Mutating an antibody Fv against VP5

Target, VP5: MKNIYAIRDLKTNYGNPVCDINDDAAKRGFMMAVEYGQNELSKMPQDFELVKIGTFDEDTGEIVPCVMEIIITGFECLRLISREENSNAEK

Starting Fv: VH: QVQLVQSGSELKKPGASVKVSCKASGYTFTKFDIHWVRQAPGQGLEWMGWIDTDDDKPTYADDFKGRFVFSLDTSVSTAYLQISSLKAEDTAVYYCARSRGGSFDLSYWGQGTLVTVSS VL: DIVMTQSPLSLPVTPGEPASISCKSSQSVYSPFSKLNYLAWYLQKPGQSPQLLIYWASNRASGVPDRFSGSGSGTDFTLKISRVEAEDVGVYYCKQDRSFSAFGQGTKLEIK

Predicted structure:
Amino acid sequence: MKNIYAIRDLKTNYGNPVCDINDDAAKRGFMMAVEYGQNELSKMPQDFELVKIGTFDEDTGEIVPCVMEIIITGFECLRLISREENSNAEK
Amino acid sequence: QVQLVQSGSELKKPGASVKVSCKASGYTFTKFDIHWVRQAPGQGLEWMGWIDTDDDKPTYADDFKGRFVFSLDTSVSTAYLQISSLKAEDTAVYYCARSRGGSFDLSYWGQGTLVTVSS
Amino acid sequence: DIVMTQSPLSLPVTPGEPASISCKSSQSVYSPFSKLNYLAWYLQKPGQSPQLLIYWASNRASGVPDRFSGSGSGTDFTLKISRVEAEDVGVYYCKQDRSFSAFGQGTKLEIK
Repeated sequence: MKNIYAIRDLKTNYGNPVCDINDDAAKRGFMMAVEYGQNELSKMPQDFELVKIGTFDEDTGEIVPCVMEIIITGFECLRLISREENSNAEK
Repeated sequence: QVQLVQSGSELKKPGASVKVSCKASGYTFTKFDIHWVRQAPGQGLEWMGWIDTDDDKPTYADDFKGRFVFSLDTSVSTAYLQISSLKAEDTAVYYCARSRGGSFDLSYWGQGTLVTVSS
Repeated sequence: DIVMTQSPLSLPVTPGEPASISCKSSQSVYSPFSKLNYLAWYLQKPGQSPQLLIYWASNRASGVPDRFSGSGSGTDFTLKISRVEAEDVGVYYCKQDRSFSAFGQGTKLEIK
């Protein structure tokens, strides 16, 4: 059983749904995309959020939608990402 | 400078408890998580888990669920590893480490704490 | 759980010659969100704490000489040392951070 996630653009629509192994892995992947990416998500994270939209049964192929759940917002990532403030972090 | 300084070596008998401290300096403690890594004598590195320094929530690798407890005292920027009901097989060097950023890449390491469990 | 398997476990090398260490994971360490492979390499020199060499499969950590390089994706990764020096002696570990974390068994690099 895997979860299905999407990156929601609050100004337009949802990105392509993807499976990931659990909420923690998806959340970390999103946060790292915000922190280290070179795209709109990393430059304008306040416009995006990671959402869970369903589950996928690898044994049967069944997709079950869920009530959409916000896993983390891009705005929340901004507050956390300031952790790279110390110039000595690169040494 | 980012620095992690661990408490000194411990010699314990089976059945006792030990609490290893890891004092952080040179950064905002609650913005980076602390990981614990074990190395038994002559053996490789073993990831034990981590603790979220913002909400105090620990996560343990399966082999370390039970007698191993991660905790924090954020007022003194210190993480703790407590091991209860010590067994001879718990003899190891225990490291604390901090990630490079929002990733789990461990770029800052404590000097290690040797815990020896001997009858 | 993702199991990391290193080879070789022991690697005797003549100074000045290249060295190569393989790391294979039981499952992909690639994240579809970050588009990164969560694979790092560490060196533990005798009597020292481990130090980070490579993160995200191929990025050198600060202060790491350019004779160290990492490559690979998904499940297959390689650390290369273009010219081994005496100071490179120690145990090399790969570590995955895709699902929890797990180290490989280690590769002991020795001067022969």

The site centers on a VP5 helix carrying A25, A26, R28, G29, M32 and Y36, beside strands bearing Y5, I7, V18, D20 and L50. The light chain (LC) makes most of the starting contacts, while the heavy chain (HC) touches R28 and R83. Binder residues are labeled HC or LC and numbered sequentially along each chain; unlabeled residues belong to VP5. All structures and outcomes here come from a structural model and, however plausible, have not been checked by experiment. Each variant is built on the incumbent, the best design so far, and compared with it.

Variant 1. HC Y108F + LC S31D leaves predicted binding about unchanged. HC 108 loses its faint contact with N88. LC S31, in CDR-L1, only grazes G29, and the aspartate replacing it brings a negative charge near D20. The HC's hydrogen bond and salt bridge to R83 also disappear, yet none of this carries a clear cost. The starting Fv remains the incumbent.

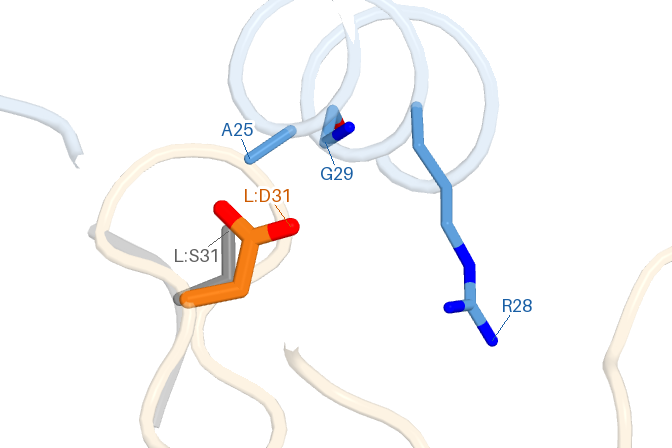
LC S31D near A25, R28 and G29, with the old side chain in gray, the new one in orange and target residues in blue. In every panel, a dashed line is a polar contact in that particular model; the description keeps to bonds found in a majority of the models.

Variant 2. HC G101D + LC R98Y comes out level in the prediction. In CDR-L3, LC R98 forms a salt bridge with D20. Tyrosine substitutes a hydrogen bond, lays its ring against I21 and A25, and keeps the backbone bond to R28, so added surface may offset the lost charge pair. HC 101 stays marginal, brushing E84. Neither mutation is kept.

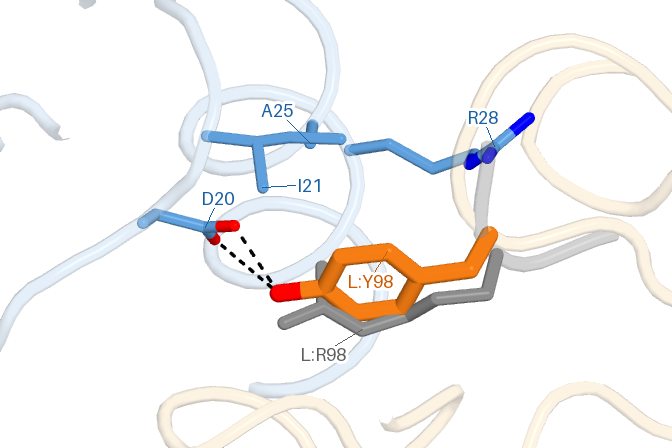
LC R98Y with D20, I21, A25 and R28.

Variant 3. LC F33I is predicted to bind more tightly. At the tip of CDR-L1, the phenylalanine lies between helix and strands, touching Y5, I7, V18, D20, A26, G29 and L50. Isoleucine gives up Y5, I7 and L50 but picks up F30, and LC R98 settles against I21. With other contacts also lost, the gain is not a matter of more contact; the compact side chain may simply seat this loop better. The variant becomes the incumbent.

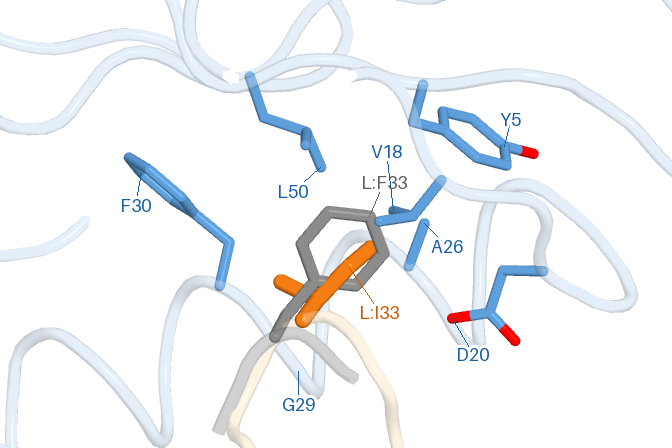
LC F33I among Y5, V18, D20, A26, G29, F30 and L50.

Variant 4. LC Y38L makes little difference to predicted binding. The CDR-L1 tyrosine rests against R28 and M32, whereas leucine retains only M32. LC I33 now reaches Y5, and LC W56 leaves M32. A nonpolar side chain against the methionine appears sufficient, with no need for a ring. The incumbent stands.

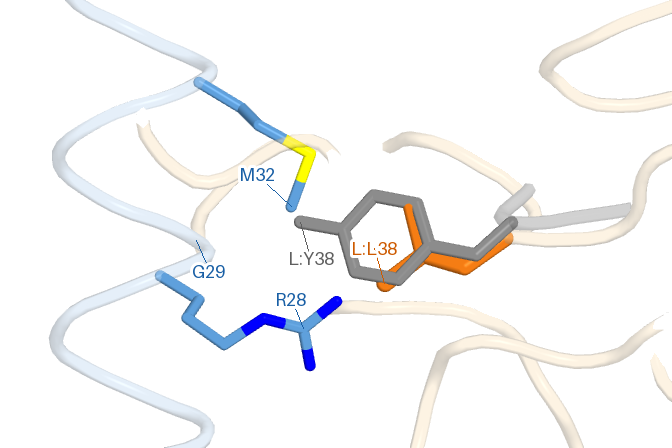
LC Y38L beside R28, G29 and M32.

Variant 5. HC F104Q + LC S31H + LC Y38T comes out far behind in the prediction. Locally it looks reasonable: HC Q104 lies against R28, LC H31 hydrogen-bonds to D20 and the A25 backbone, and LC T38 still meets M32. However, the Fv shifts on the target and loses the backbone bond from LC D97 to R28. The new bonds may come at the expense of the overall fit, though no single mutation can be blamed. All are discarded.

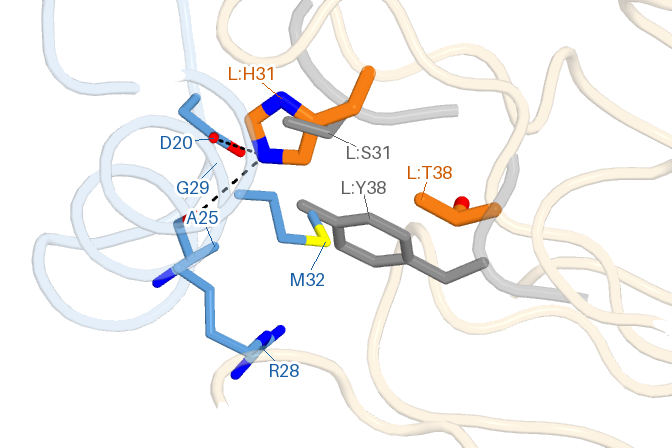
LC S31H + LC Y38T with D20, A25, R28, G29 and M32.

Variant 6. HC R98Q + LC D97Q + LC R98Y is predicted to diminish binding. HC 98 has no stable contact either way, and LC Q97 preserves the backbone bond to R28. LC Y98 again turns the D20 salt bridge into a hydrogen bond, and LC I33 loses D20. A weaker hold on that aspartate could contribute, but the same tyrosine passed without net cost in variant 2, so the cause is uncertain. The incumbent is retained.

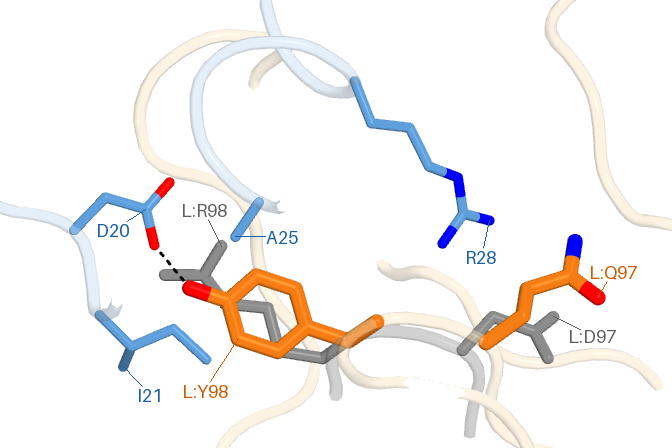
LC R98Y + LC D97Q near D20, I21, A25 and R28.

Variant 7. With HC R100I, predicted binding holds steady. This CDR-H3 arginine only skims Y36 and E90, and isoleucine does likewise, also brushing N86. In this pose the charge has no firm partner, which probably explains why removing it matters so little. The arginine stays.

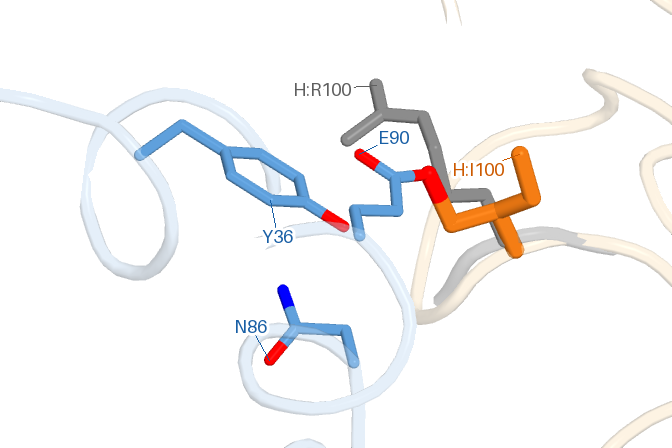
HC R100I near Y36, N86 and E90.

Variant 8. HC F32K also finishes even in the prediction. The CDR-H1 phenylalanine makes no lasting contact with VP5. Lysine comes within slight reach of S82 and E84 but forms no salt bridge, so proximity to an acid seems insufficient. It is not adopted.

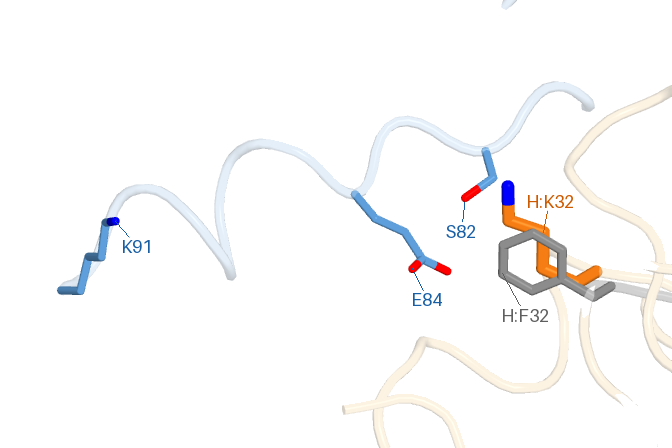
HC F32K with S82, E84 and K91.

Variant 9. HC Y108S + LC S62N + LC S99Y has no clear effect on predicted binding. HC 108 remains out of contact, LC 62 stays at the fringe of E90 while also grazing A89, and LC 99 trades a faint touch on I21 for one on N22. A new salt bridge from HC D52 to R83 brings no net benefit. The incumbent carries on.

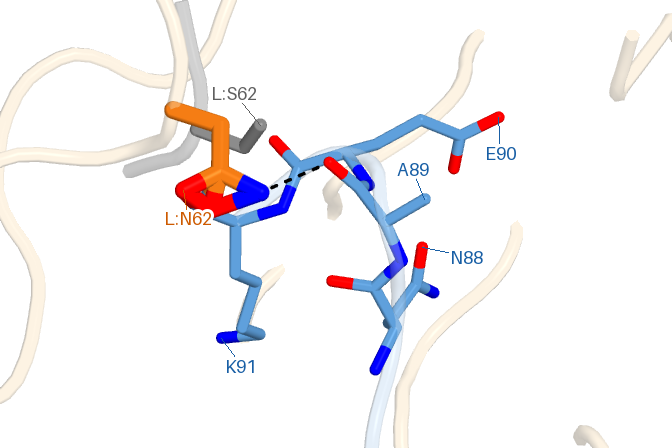
LC S62N beside N88, A89, E90 and K91.

Variant 10. LC I33F + LC R98Y is predicted to bind much more weakly. The restored ring regains Y5, I7 and L50 and loses F30, while LC Y98 swaps the D20 salt bridge for a hydrogen bond and adds A25. Undoing the gain of variant 3 probably accounts for part of the drop, but the contacts do not explain its size. LC I33 and LC R98 remain.

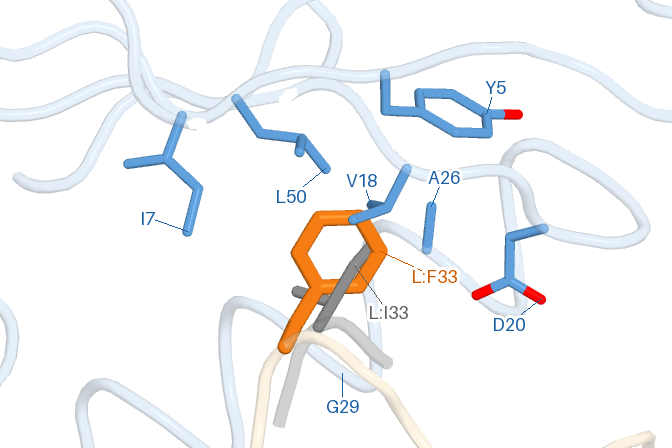
LC I33F among Y5, I7, V18, D20, A26, G29 and L50.

Variant 11. LC I33Q + LC D97N + LC S99R falls far behind in the prediction. The model cannot place this Fv reliably, so there are no new contacts to read. Beforehand, LC I33 sits among V18, A26 and F30, LC D97 bonds to R28 through the backbone, and LC S99 grazes I21. A polar amide in the largely nonpolar pocket is a plausible culprit, although the CDR-L3 mutations cannot be excluded. The set is dropped.

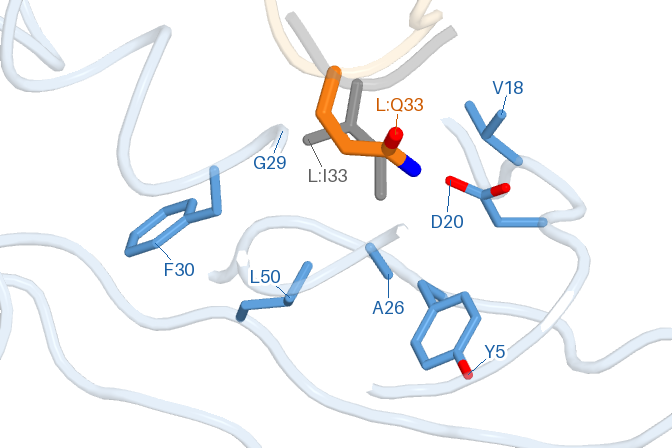
LC I33Q with Y5, V18, D20, A26, G29, F30 and L50.

Variant 12. HC F32L + LC S34V + LC Y55V is predicted to diminish binding sharply. HC L32 newly meets E84, LC V34 extends the serine's contact with G29 to M32 and A33, and HC D33 and HC D52 form salt bridges with R83. The visible losses are small: framework position LC 55 no longer brushes E90, and LC I33 leaves D20. These contacts do not account for the result, and the incumbent is unchanged.

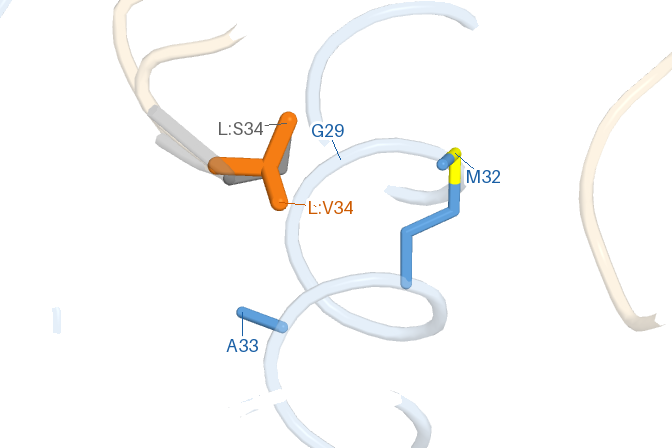
LC S34V beside G29, M32 and A33.

Variant 13. HC G101A + HC S107Y comes out ahead in the prediction. Both lie in CDR-H3. HC G101 grazes E35 and Y36, and alanine lightly touches M31, E35 and L80. HC S107 has no stable contact, whereas tyrosine lies against E90 and K91 at the VP5 C-terminus. HC R100 now makes a salt bridge with E35 and a hydrogen bond to Y36, and HC D54 pairs with R79. The alanine may steady the loop while the ring gives the target's tail a surface, but their shares cannot be separated. Both enter the new incumbent.

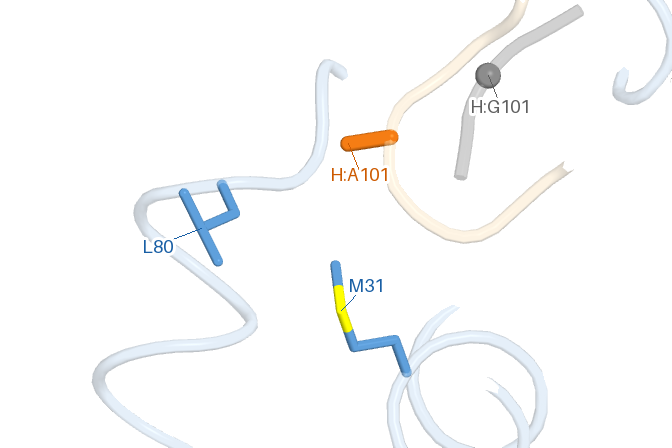
HC G101A near M31 and L80, with the old binder laid onto the new pose.

Variant 14. HC A101T + LC S62R ties with the incumbent in the prediction. Threonine makes fuller contact with M31 and L80 and bonds to the L80 backbone. In CDR-L2, LC S62 now hydrogen-bonds to E90, and arginine exchanges this for contact with A89 and a bond to its backbone. The HC gains a salt bridge to E90 but loses contacts with K91. Gains and losses appear to cancel, and neither mutation is kept.

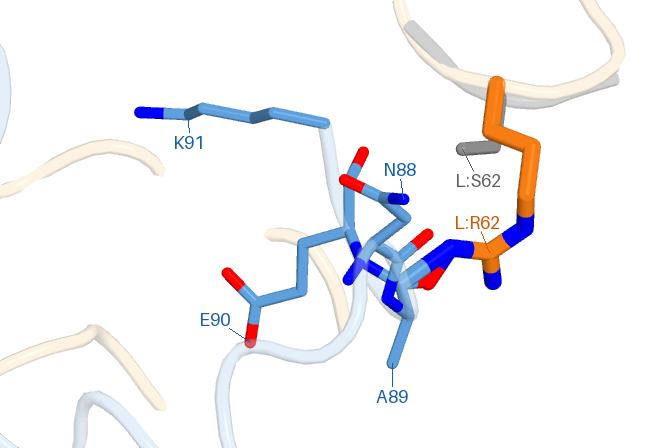
LC S62R with N88, A89, E90 and K91.

Variant 15. HC A101D is predicted to bind more weakly. Aspartate hydrogen-bonds to Y36 in place of the alanine's light contacts, but the HC R100 salt bridge to E35 breaks, as do the links from HC D54 to R79 and HC R98 to K91. A carboxylate near E35 plausibly disrupts this network. That would fit variant 2, where the same aspartate had no such network to disturb. Alanine is retained.

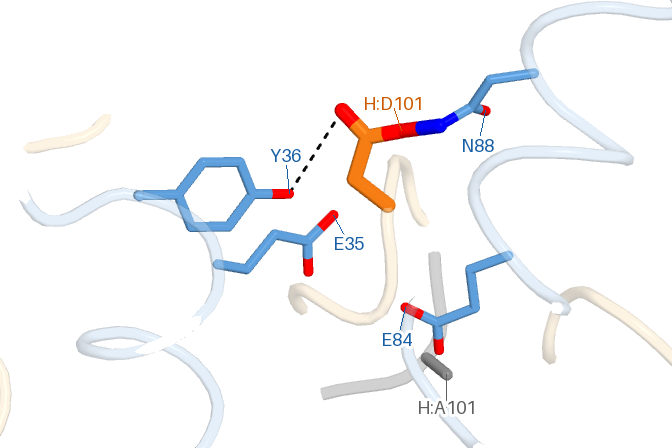
HC A101D near E35, Y36, E84 and N88, with the old binder laid onto the new pose.

Variant 16. HC S103M + HC Y107R + LC P32M ends up well behind in the prediction. The methionines keep their predecessors' partners, M32 for HC 103 and V18 for LC 32. HC R107 merely brushes E90, where the ring lay against both E90 and K91. The pose moves, and the salt bridges to E35 and R79 vanish. Losing the ring may unseat the tail, though the methionines could also displace their loops. The incumbent stays.

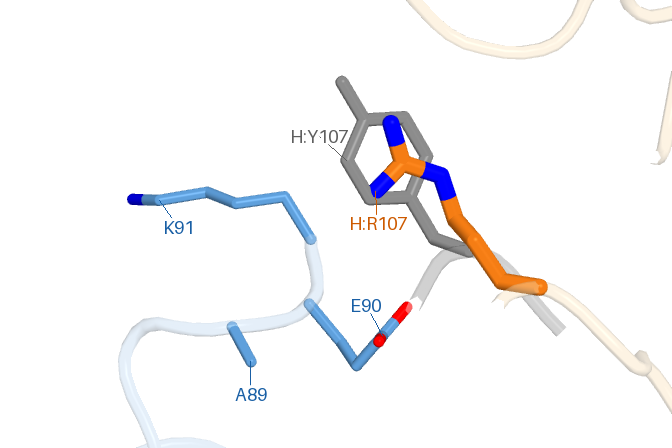
HC Y107R beside A89, E90 and K91.

Variant 17. HC D105S + LC I33F + LC Y38M is predicted to boost binding. HC 105 still only grazes E90, but serine removes a negative charge near it. LC F33 again reaches Y5, I7 and L50 while giving up D20 and F30, and LC M38 keeps the M32 contact. HC A101 closes onto L80, HC G102 gains a backbone bond to R28, and LC P32 meets D20. No mutation can take sole credit, and given variants 3 and 10, the better residue at LC 33 seems to depend on its surroundings. All are kept.

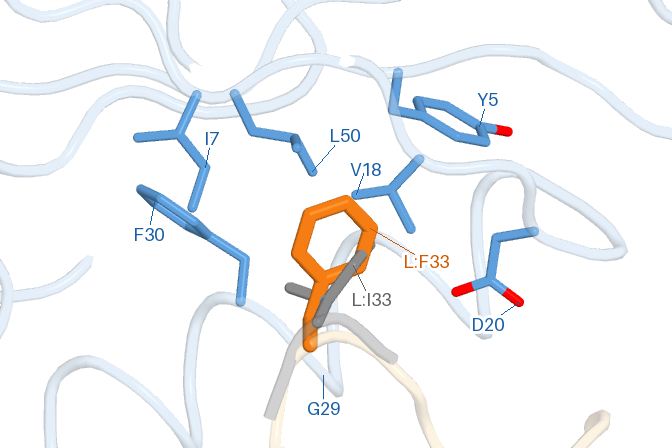
LC I33F with Y5, I7, V18, D20, G29, F30 and L50.

The best design overall is variant 17, which differs from the start by HC G101A + HC D105S + HC S107Y + LC Y38M. It comes out far ahead of the starting Fv in the prediction, and its interface is modeled with confidence.

Final Fv: VH: QVQLVQSGSELKKPGASVKVSCKASGYTFTKFDIHWVRQAPGQGLEWMGWIDTDDDKPTYADDFKGRFVFSLDTSVSTAYLQISSLKAEDTAVYYCARSRAGSFSLYYWGQGTLVTVSS VL: DIVMTQSPLSLPVTPGEPASISCKSSQSVYSPFSKLNMLAWYLQKPGQSPQLLIYWASNRASGVPDRFSGSGSGTDFTLKISRVEAEDVGVYYCKQDRSFSAFGQGTKLEIK

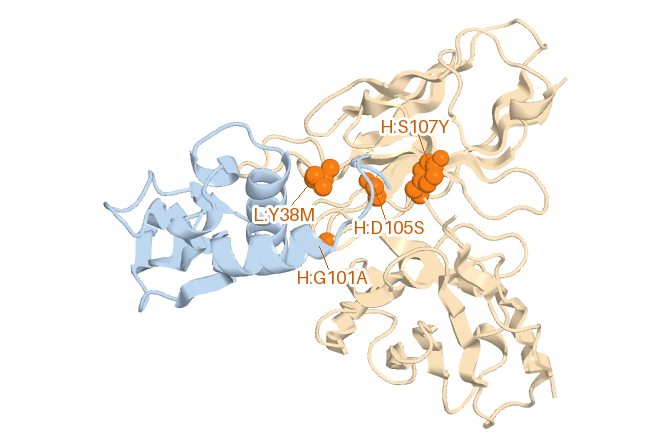
The whole final complex, with VP5 in pale blue, the Fv in pale orange and side chains that differ from the start as orange spheres.

On the LC side, the predictions favor a hydrophobic residue at LC 33, isoleucine or phenylalanine depending on context, in the pocket around V18, A26 and G29. M32 suits a sizable, mostly nonpolar partner at LC 38, where tyrosine, leucine and methionine all serve. Arginine at LC 98 pairs with D20, and no variant with tyrosine there comes out ahead. R28 is held by backbone bonds from CDR-L3 and HC G102, so loop shape likely matters as much as side chains.

On the HC side, the predictions favor a small, uncharged residue at HC 101 beside L80, arginine at HC 100 once it can reach E35 and Y36, and aspartate at HC 54 opposite R79. The E90 and K91 tail is best accommodated in designs with tyrosine at HC 107, a hydrogen-bonding serine at LC 62 and a neutral HC 105, though none of these is tested alone. The predictions argue against an acid at HC 101 once E35 is engaged and, less certainly, against a polar residue at LC 33 or combinations that shift the pose. Extra salt bridges to R83 show no sign of improving predicted binding.